User: The target is an ASCH domain-containing protein.

Target sequence: MKAISIKQPWAWLIVNGHKDIENRSWRTKYRGQVFVHASQGVKLSDYESAHALACRLGIKLPHRSEFETGGIVGITTITDCVEQSESPWFFGEKGFVLADSRPLPFVQMKGRLSFFETGMEPGE

Starting minibinder: NQKEYDLKLQIKFFTAEIKSQAKRYFSGKASKKDQVNIIKIIIKLAKFLIALLKDYKEWLKSQ

This is the structural model for those sequences.
């Protein structure tokens, strides 16, 4: 099954069902399930950005040191690709609309650009 | 003070994001449709920032 790499803490917000948009500069026709791969590391700027928006939305983030990185952290479903959304999470040129997100047991894996094949399938 | 630190961080973030969106708007590469979408995002960010500035003003008055 395909995966997409997403920076922390944004990946955590997706797999825990808070963030319903993934911002990208490119369009996709892909619809269906995709693994959420958390990129290696947690940049301070990403943590501060996610913290600021999560605070405004009443969401409590884990401490910056507590995020899983460099592997598969969950699964979501891409249901649409939009250029406009009322979602508080939409700030990009394109937004992948996400549904049915859930965390999965961590699997260490090197990320790649865009969508990439993992050779894995969702467990039971 | 943790509350003041959190409010300043949030104000800084939304201010910086509005600046980023304005840069996209004035880049010369945005279509008319893109310009409308960028303005919608800026309005969304401005609503967050206004609420935060009101909270920070009240915090300052309480000191």
């Amino acid at each position: 099954m395909k995966a997409i790499s997403i920076k922390q803490p944004w990946a955590w917000l997706i797999v825990n069902g808070h963030k319903d948009i993934e911002n990208r500069s490119w369009r996709t026709k892909y619809r269906g399930q995709v693994f959420v791969h958390a990129s290696q590391g947690v940049k301070l700027s990403d943590y501060e950005s996610a913290h600021a928006l999560a605070c405004r939305l009443g969401i409590k983030l884990p401490h910056r040191s507590e995020f899983e990185t460099g592997g598969i952290v969950g699964i979501t479903t891409i249901t649409d690709c939009v250029e406009q959304s009322e979602s508080p999470w939409f700030f990009g040129e394109k937004g992948f609309v996400l549904a049915d997100s859930r965390p999965l047991p961590f699997v260490q894996m090197k990320g790649r650009l865009s969508f990439f094949e993992t050779g894995m399938e969702p467990g039971e | 003070n943790q509350k003041e630190y959190d409010l300043k961080l949030q104000i800084k973030f939304f201010t910086a994001e509005i600046k980023s969106q304005a840069k996209r708007y004035f880049s010369g590469k945005a279509s008319k449709k893109d310009q409308v979408n960028i303005i919608k995002i800026i309005i969304k960010l401005a609503k967050f920032l206004i609420a935060l500035l009101k909270d920070y003003k009240e915090w300052l008055k309480s000191q």

All structures here are modeled, so every effect on binding is a prediction rather than a measurement.

How is the binder substitution N37R expected to compare with the start?

Advisor: Binding is likely impaired. N37, on the binder's second helix, hydrogen-bonds to the backbone of target E83. Arginine instead lies against target E83 and Q84 and forms a salt bridge with E83, while binder K33 loses its own. It seems to displace an existing charge pair at the cost of a hydrogen bond. The start remains the incumbent.

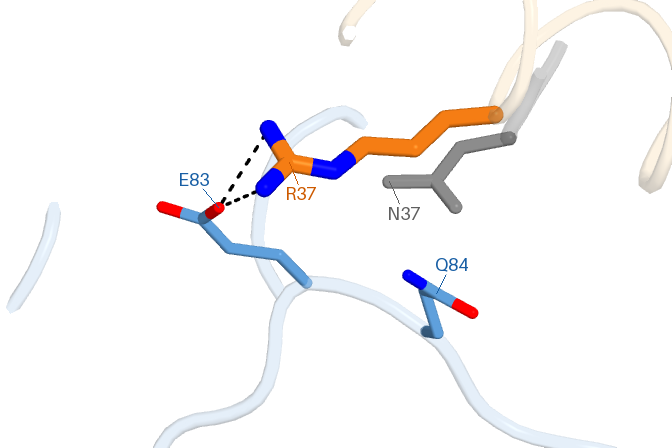
N37R beside target E83 and Q84, with the old side chain gray, the new one orange and target residues blue. Only one of the repeated predictions is pictured each time, with dashes for its possible hydrogen bonds; the text goes by what most predictions agree on, which may be fewer bonds.

User: In which direction does N37A push binding?

Advisor: Downward, in the prediction. Alanine hardly reaches target E83 and loses the backbone bond, although binder K40 gains a hydrogen bond to target Q84. Both replacements suggest that asparagine's short polar side chain suits this loop.

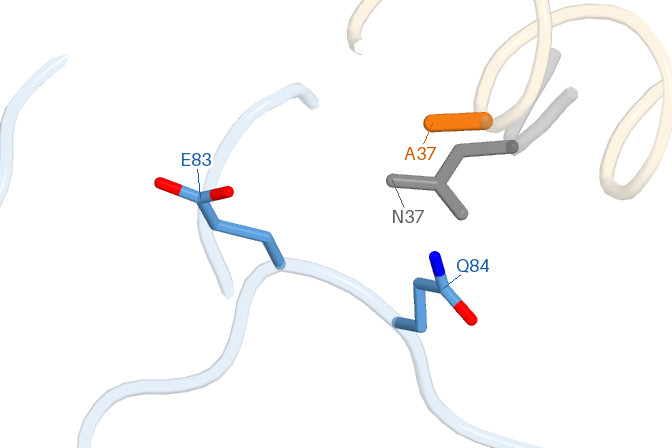
N37A near target E83 and Q84.

User: Does R24H improve binding?

Advisor: No, predicted binding gets worse. R24, on the binder's first helix, only grazes target F91 and E93. The histidine candidate has no reliable placement, and those light contacts do not explain the loss.

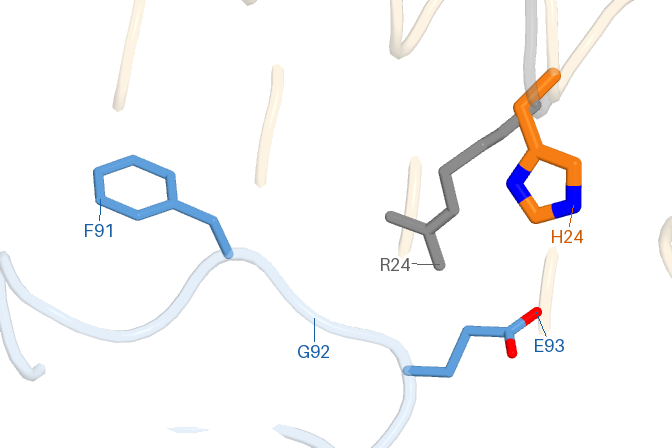
R24H beside target F91, G92 and E93.

User: What do E17V and K44F do together?

Advisor: They greatly weaken predicted binding. Binder E17 brushes target F91, while K44 hydrogen-bonds to the target backbone at S85, S87 and F90. A phenylalanine side chain cannot make such bonds, but the new arrangement is uncertain and either substitution could be responsible.

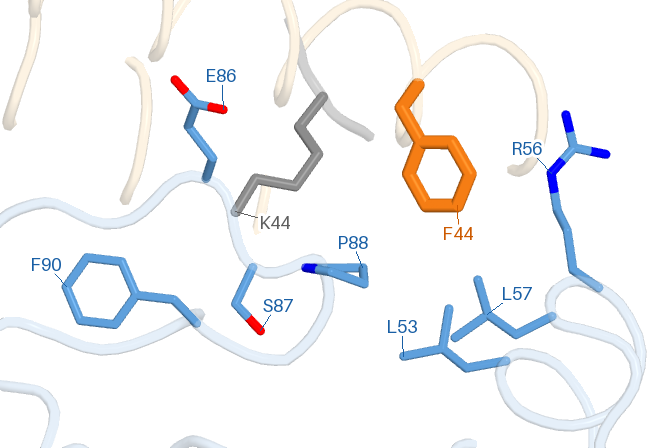
K44F among target L53, R56, L57, S87, P88 and F90.

User: How should R24L with K40H fare against the incumbent?

Advisor: Binding is likely to be severely impaired. Binder R24 sits near target E93, and K40 rests on target Q84. Removing two positive charges beside an acidic loop may hurt, though no dependable complex emerges to show it.

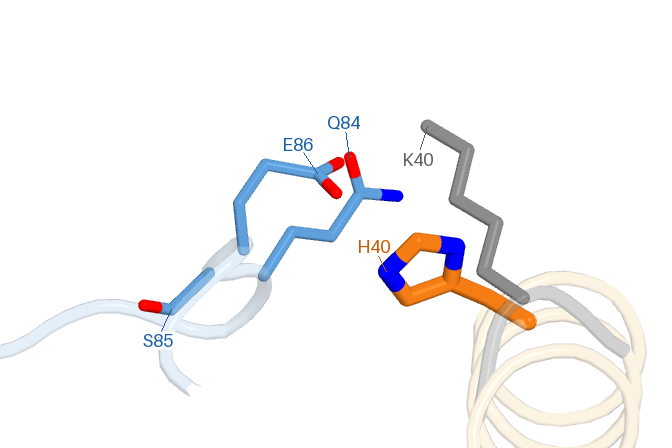
K40H beside target Q84, S85 and E86.

User: Which way does R24N move binding?

Advisor: Sharply downward, by prediction, and the candidate's contacts are unresolved. Since histidine also hurts here, arginine's reach or charge may matter more than its faint contact with target F91 and E93 suggests.

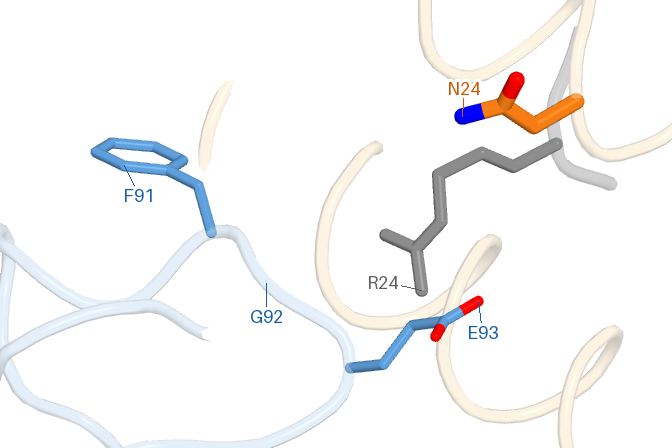
R24N near target F91, G92 and E93.

User: Does E17Q with K44R improve binding?

Advisor: Yes, it is predicted to, and this candidate becomes the incumbent. Binder Q17 settles against target F91, which glutamate only skimmed. R44 keeps the backbone bonds to target S87 and F90, loses the one to S85 and leans on S87, while binder I41 gains contact with target F90. A neutral amide may sit better beside an aromatic ring than a carboxylate, but neither substitution can take sole credit.

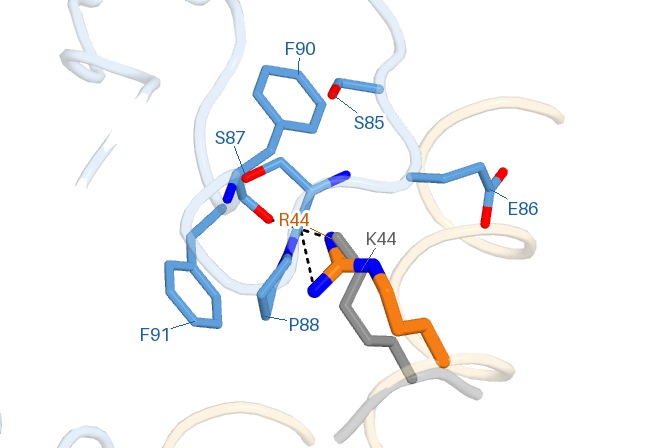
K44R along the target loop at S85, S87, P88 and F90.

User: What happens with Q10E and R44W?

Advisor: Predicted binding weakens greatly, with no trustworthy placement. In the incumbent, Q10 rests on target helix residues A52 and C55, and R44 bonds to the target loop's backbone. A new charge against the helix, a bulky ring against the loop, or both could be at fault.

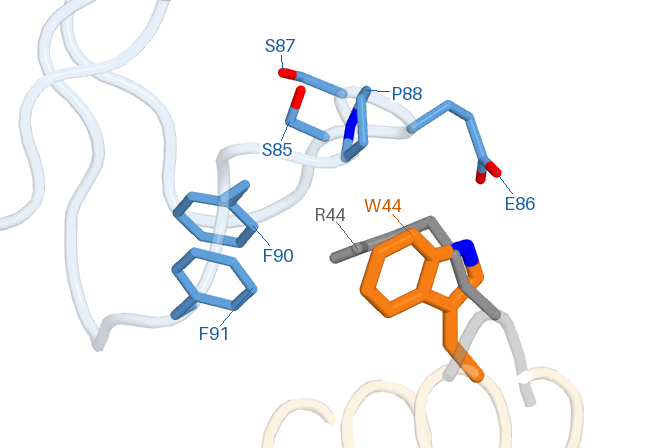
R44W beside target S85, S87, P88 and F90.

User: What is the expected outcome of Q10M with N37S?

Advisor: Binding is likely much poorer. Methionine removes the binder's amide beside target A52 and C55, and serine may be too short to keep N37's bond to the backbone of target E83. The new contacts are uncertain, and the two effects cannot be separated.

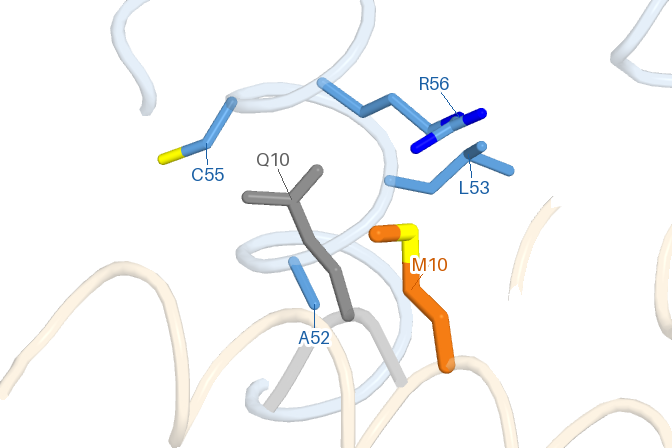
Q10M near target A52, L53, C55 and R56.

User: Where do Q21L and R44K push binding?

Advisor: Steeply downward, in the prediction, leaving no convincing complex. Leucine cannot reproduce binder Q21's hydrogen bond to the backbone of target F91. Lysine at binder position 44 engages the loop in the starting design, so suspicion falls on Q21L, although the reversion may contribute.

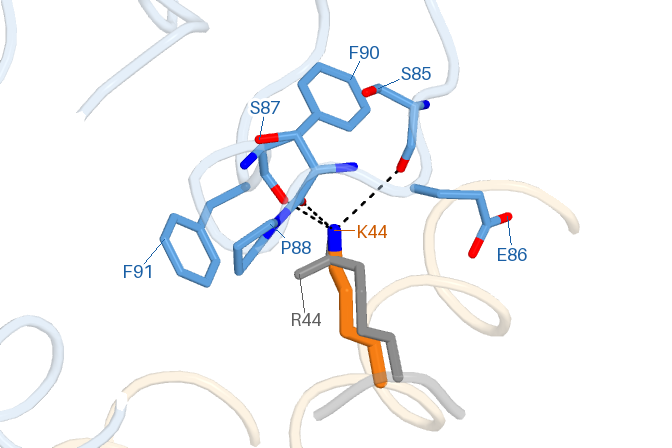
R44K beside target S85, S87, F90 and F91.

User: Does S20K help binding?

Advisor: No, it is predicted to be roughly neutral. Neither serine nor lysine at this first-helix position makes lasting contact with the target. The incumbent keeps S20.

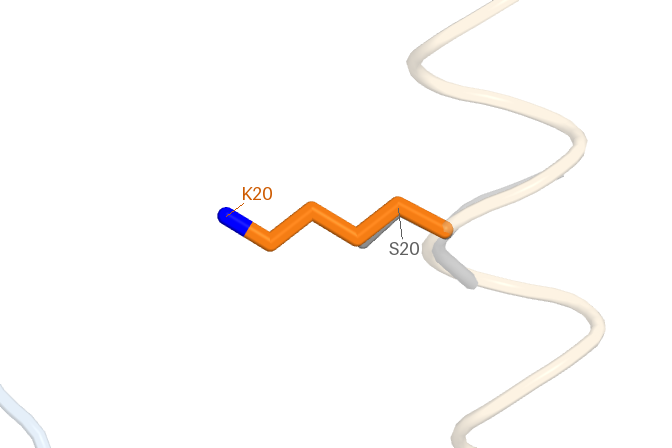
S20K, with no target residue close enough to be drawn.

User: What do L45N and L53K do to binding?

Advisor: They strengthen predicted binding, and both carry forward. Binder L45 lies against target F91, whereas asparagine only grazes it, and binder position 53 has no stable target contact before or after. Binder R24 gains a hydrogen bond to the backbone of target F91, while F48 loses touch with target L57. The new bond may outweigh the lost packing, but which substitution helps is unclear.

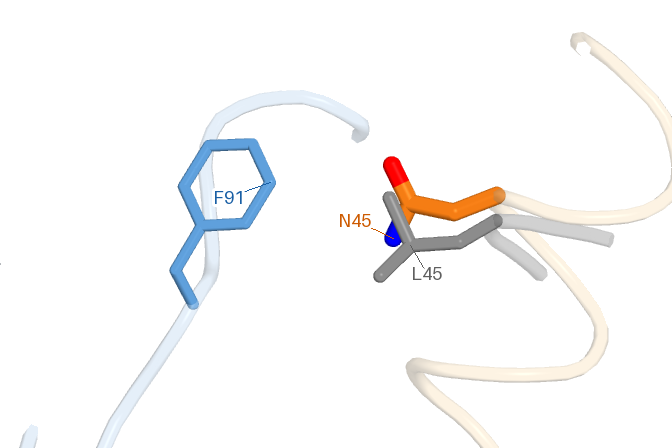
L45N beside target F91.

User: How is L9R expected to compare with this incumbent?

Advisor: Binding is likely far worse. Binder L9 nestles against E48, H51 and A52 on the target helix, and the arginine candidate cannot be placed reliably. Despite the nearby glutamate, this patch seems to prefer a compact hydrophobic side chain.

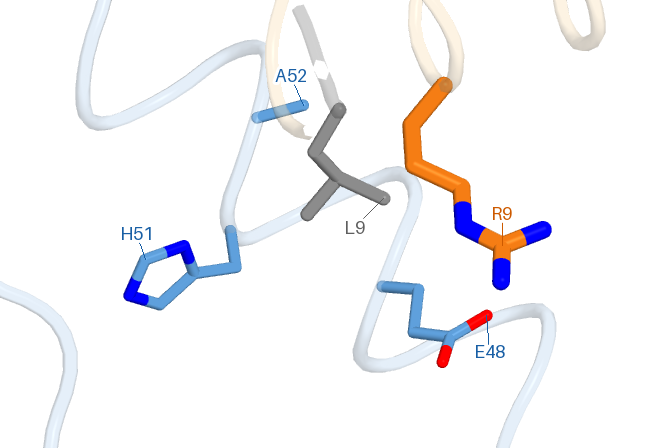
L9R near target E48, H51 and A52.

User: In which direction do R24V and D55E move binding?

Advisor: Strongly downward, by prediction. Valine cannot supply binder R24's bond to the backbone of target F91. Glutamate keeps binder D55's charge, but its extra length could disturb the salt bridge with target R56. With no settled arrangement, either explanation remains possible.

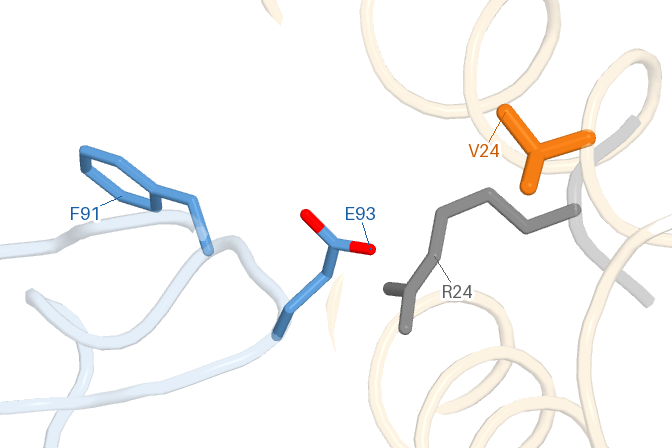
R24V beside target F91 and E93.

User: Does F48Y improve binding?

Advisor: No, predicted binding is about the same, so F48 stays. This second-helix ring lies against target R56 and P88, and tyrosine retains only the R56 contact. The added hydroxyl appears to offer no advantage.

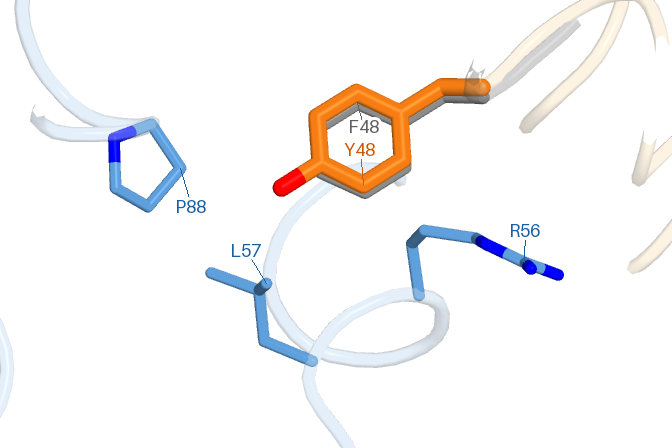
F48Y among target R56, L57 and P88.

User: What does R44H do?

Advisor: It greatly weakens predicted binding. Arginine bonds to the target backbone at S85 and F90 and touches S87 and P88. Histidine keeps those bonds, adds one to S87 and shifts its packing to E86 and F90, so local contacts do not explain the drop. Farther away, binder D6 loses its bond to target H51, and L9 leaves target H51 and A52, though other contacts form. The shorter ring may force a less favorable seating of the whole binder.

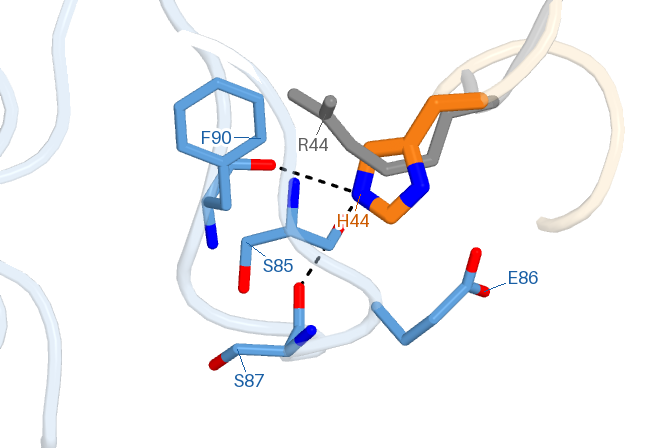
R44H near target S85, E86, S87 and F90, with the old binder laid onto the new pose.

User: What is the expected outcome of L52A?

Advisor: Binding is likely much improved, making this candidate the incumbent. Binder L52, on the second helix, presses on target R56, which alanine scarcely reaches. Binder Q10 now hydrogen-bonds to that arginine and F48 regains target L57, while Q10 loses target C55 and R44 loses target P88. Trimming the leucine plausibly gives target R56 room to meet a polar partner.

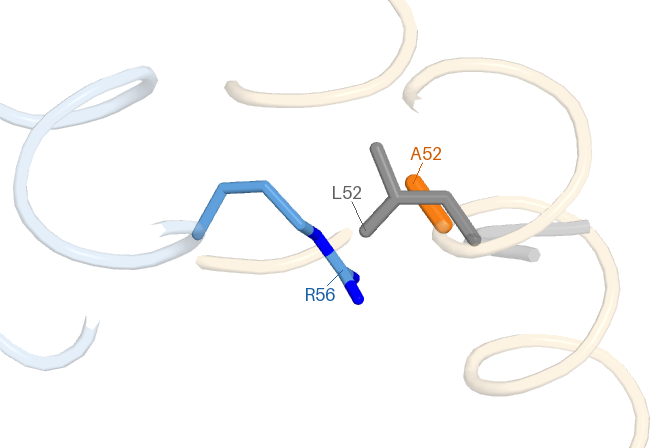
L52A beside target R56.

User: Which way do Q17I and R44L push binding?

Advisor: Nowhere; predicted binding stays put, as does the incumbent. Isoleucine keeps glutamine's contact with target F91. Leucine gives up the backbone bonds to target S85, S87 and F90 and rests on P88. Hydrophobic packing from either substitution may compensate, so those bonds appear dispensable in this combination.

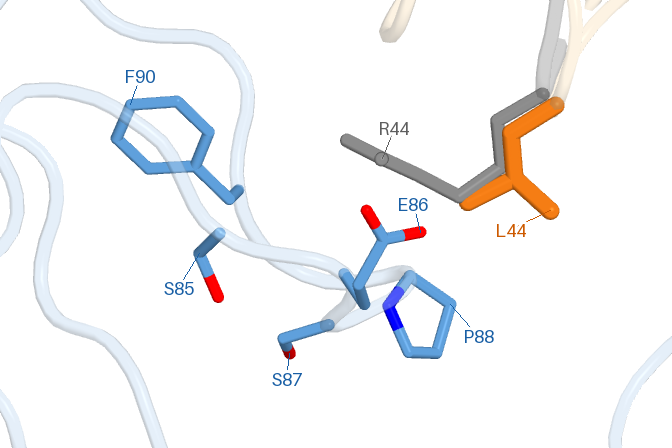
R44L beside target S85, S87, P88 and F90.

User: Do L7F and L9I improve binding?

Advisor: No, they are predicted to be roughly neutral, and neither is kept. Binder position 7 only brushes target R56 with either side chain. Isoleucine moves position 9's contact from target E48 to H51 and A52, and binder Q10 regains target C55. These hydrophobic swaps seem to trade comparable contacts.

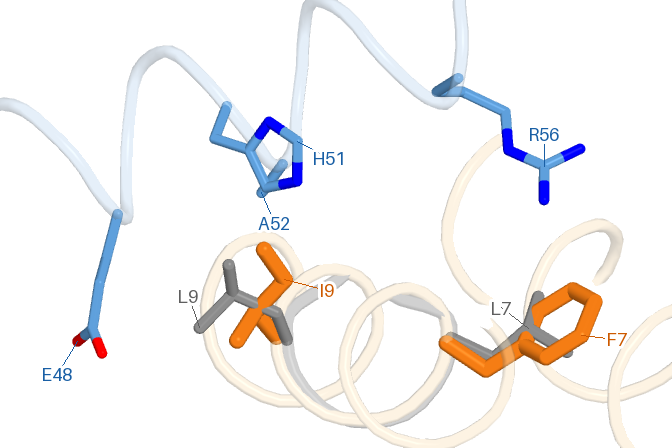
L9I and L7F near target E48, H51, A52 and R56.

User: Which design is best overall?

Advisor: The L52A candidate, which also carries E17Q, K44R, L45N and L53K, is predicted to bind far better than the start, with a confidently modeled interface.

Its sequence: NQKEYDLKLQIKFFTAQIKSQAKRYFSGKASKKDQVNIIKIIIRNAKFLIAAKKDYKEWLKSQ

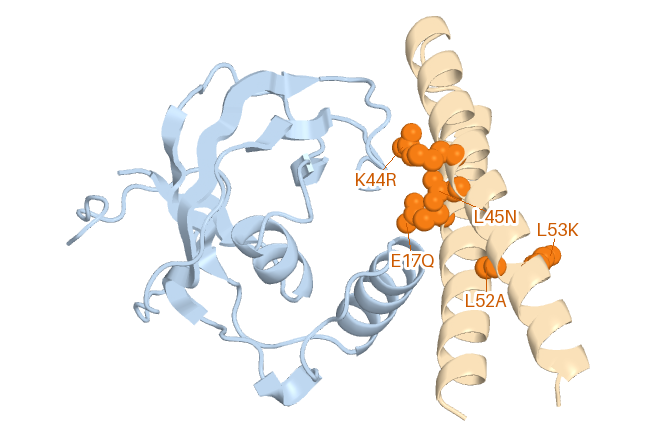
The final complex, with the target pale blue, the binder pale orange and side chains that differ from the start as orange spheres.

User: What does this target want from a binder?

Advisor: The predictions favor hydrophobic packing on the target helix from E48 to L57, supplied by a compact binder residue like L9 and the rings of F13, F14 and F48. Polar partners border that patch: binder D6 meets target H51, while Q10 and D55 engage target R56, with a small residue at binder position 52 apparently leaving room.

Along the target loop from E83 to E93, they favor side chains that hydrogen-bond to backbone: binder N37 for target E83, Q21 and R24 for target F91, and R44 for target S85, S87 and F90. Uncharged binder Q17 and I41 cover target F91, and leucine is tolerated at position 44 alongside I17.

On the binder, the predictions argue against arginine at 9, shortening R24, replacing N37 and placing a ring at 44, though histidine is the only ring examined alone. Replacing Q10 or Q21 also looks risky, on the weaker evidence of paired substitutions.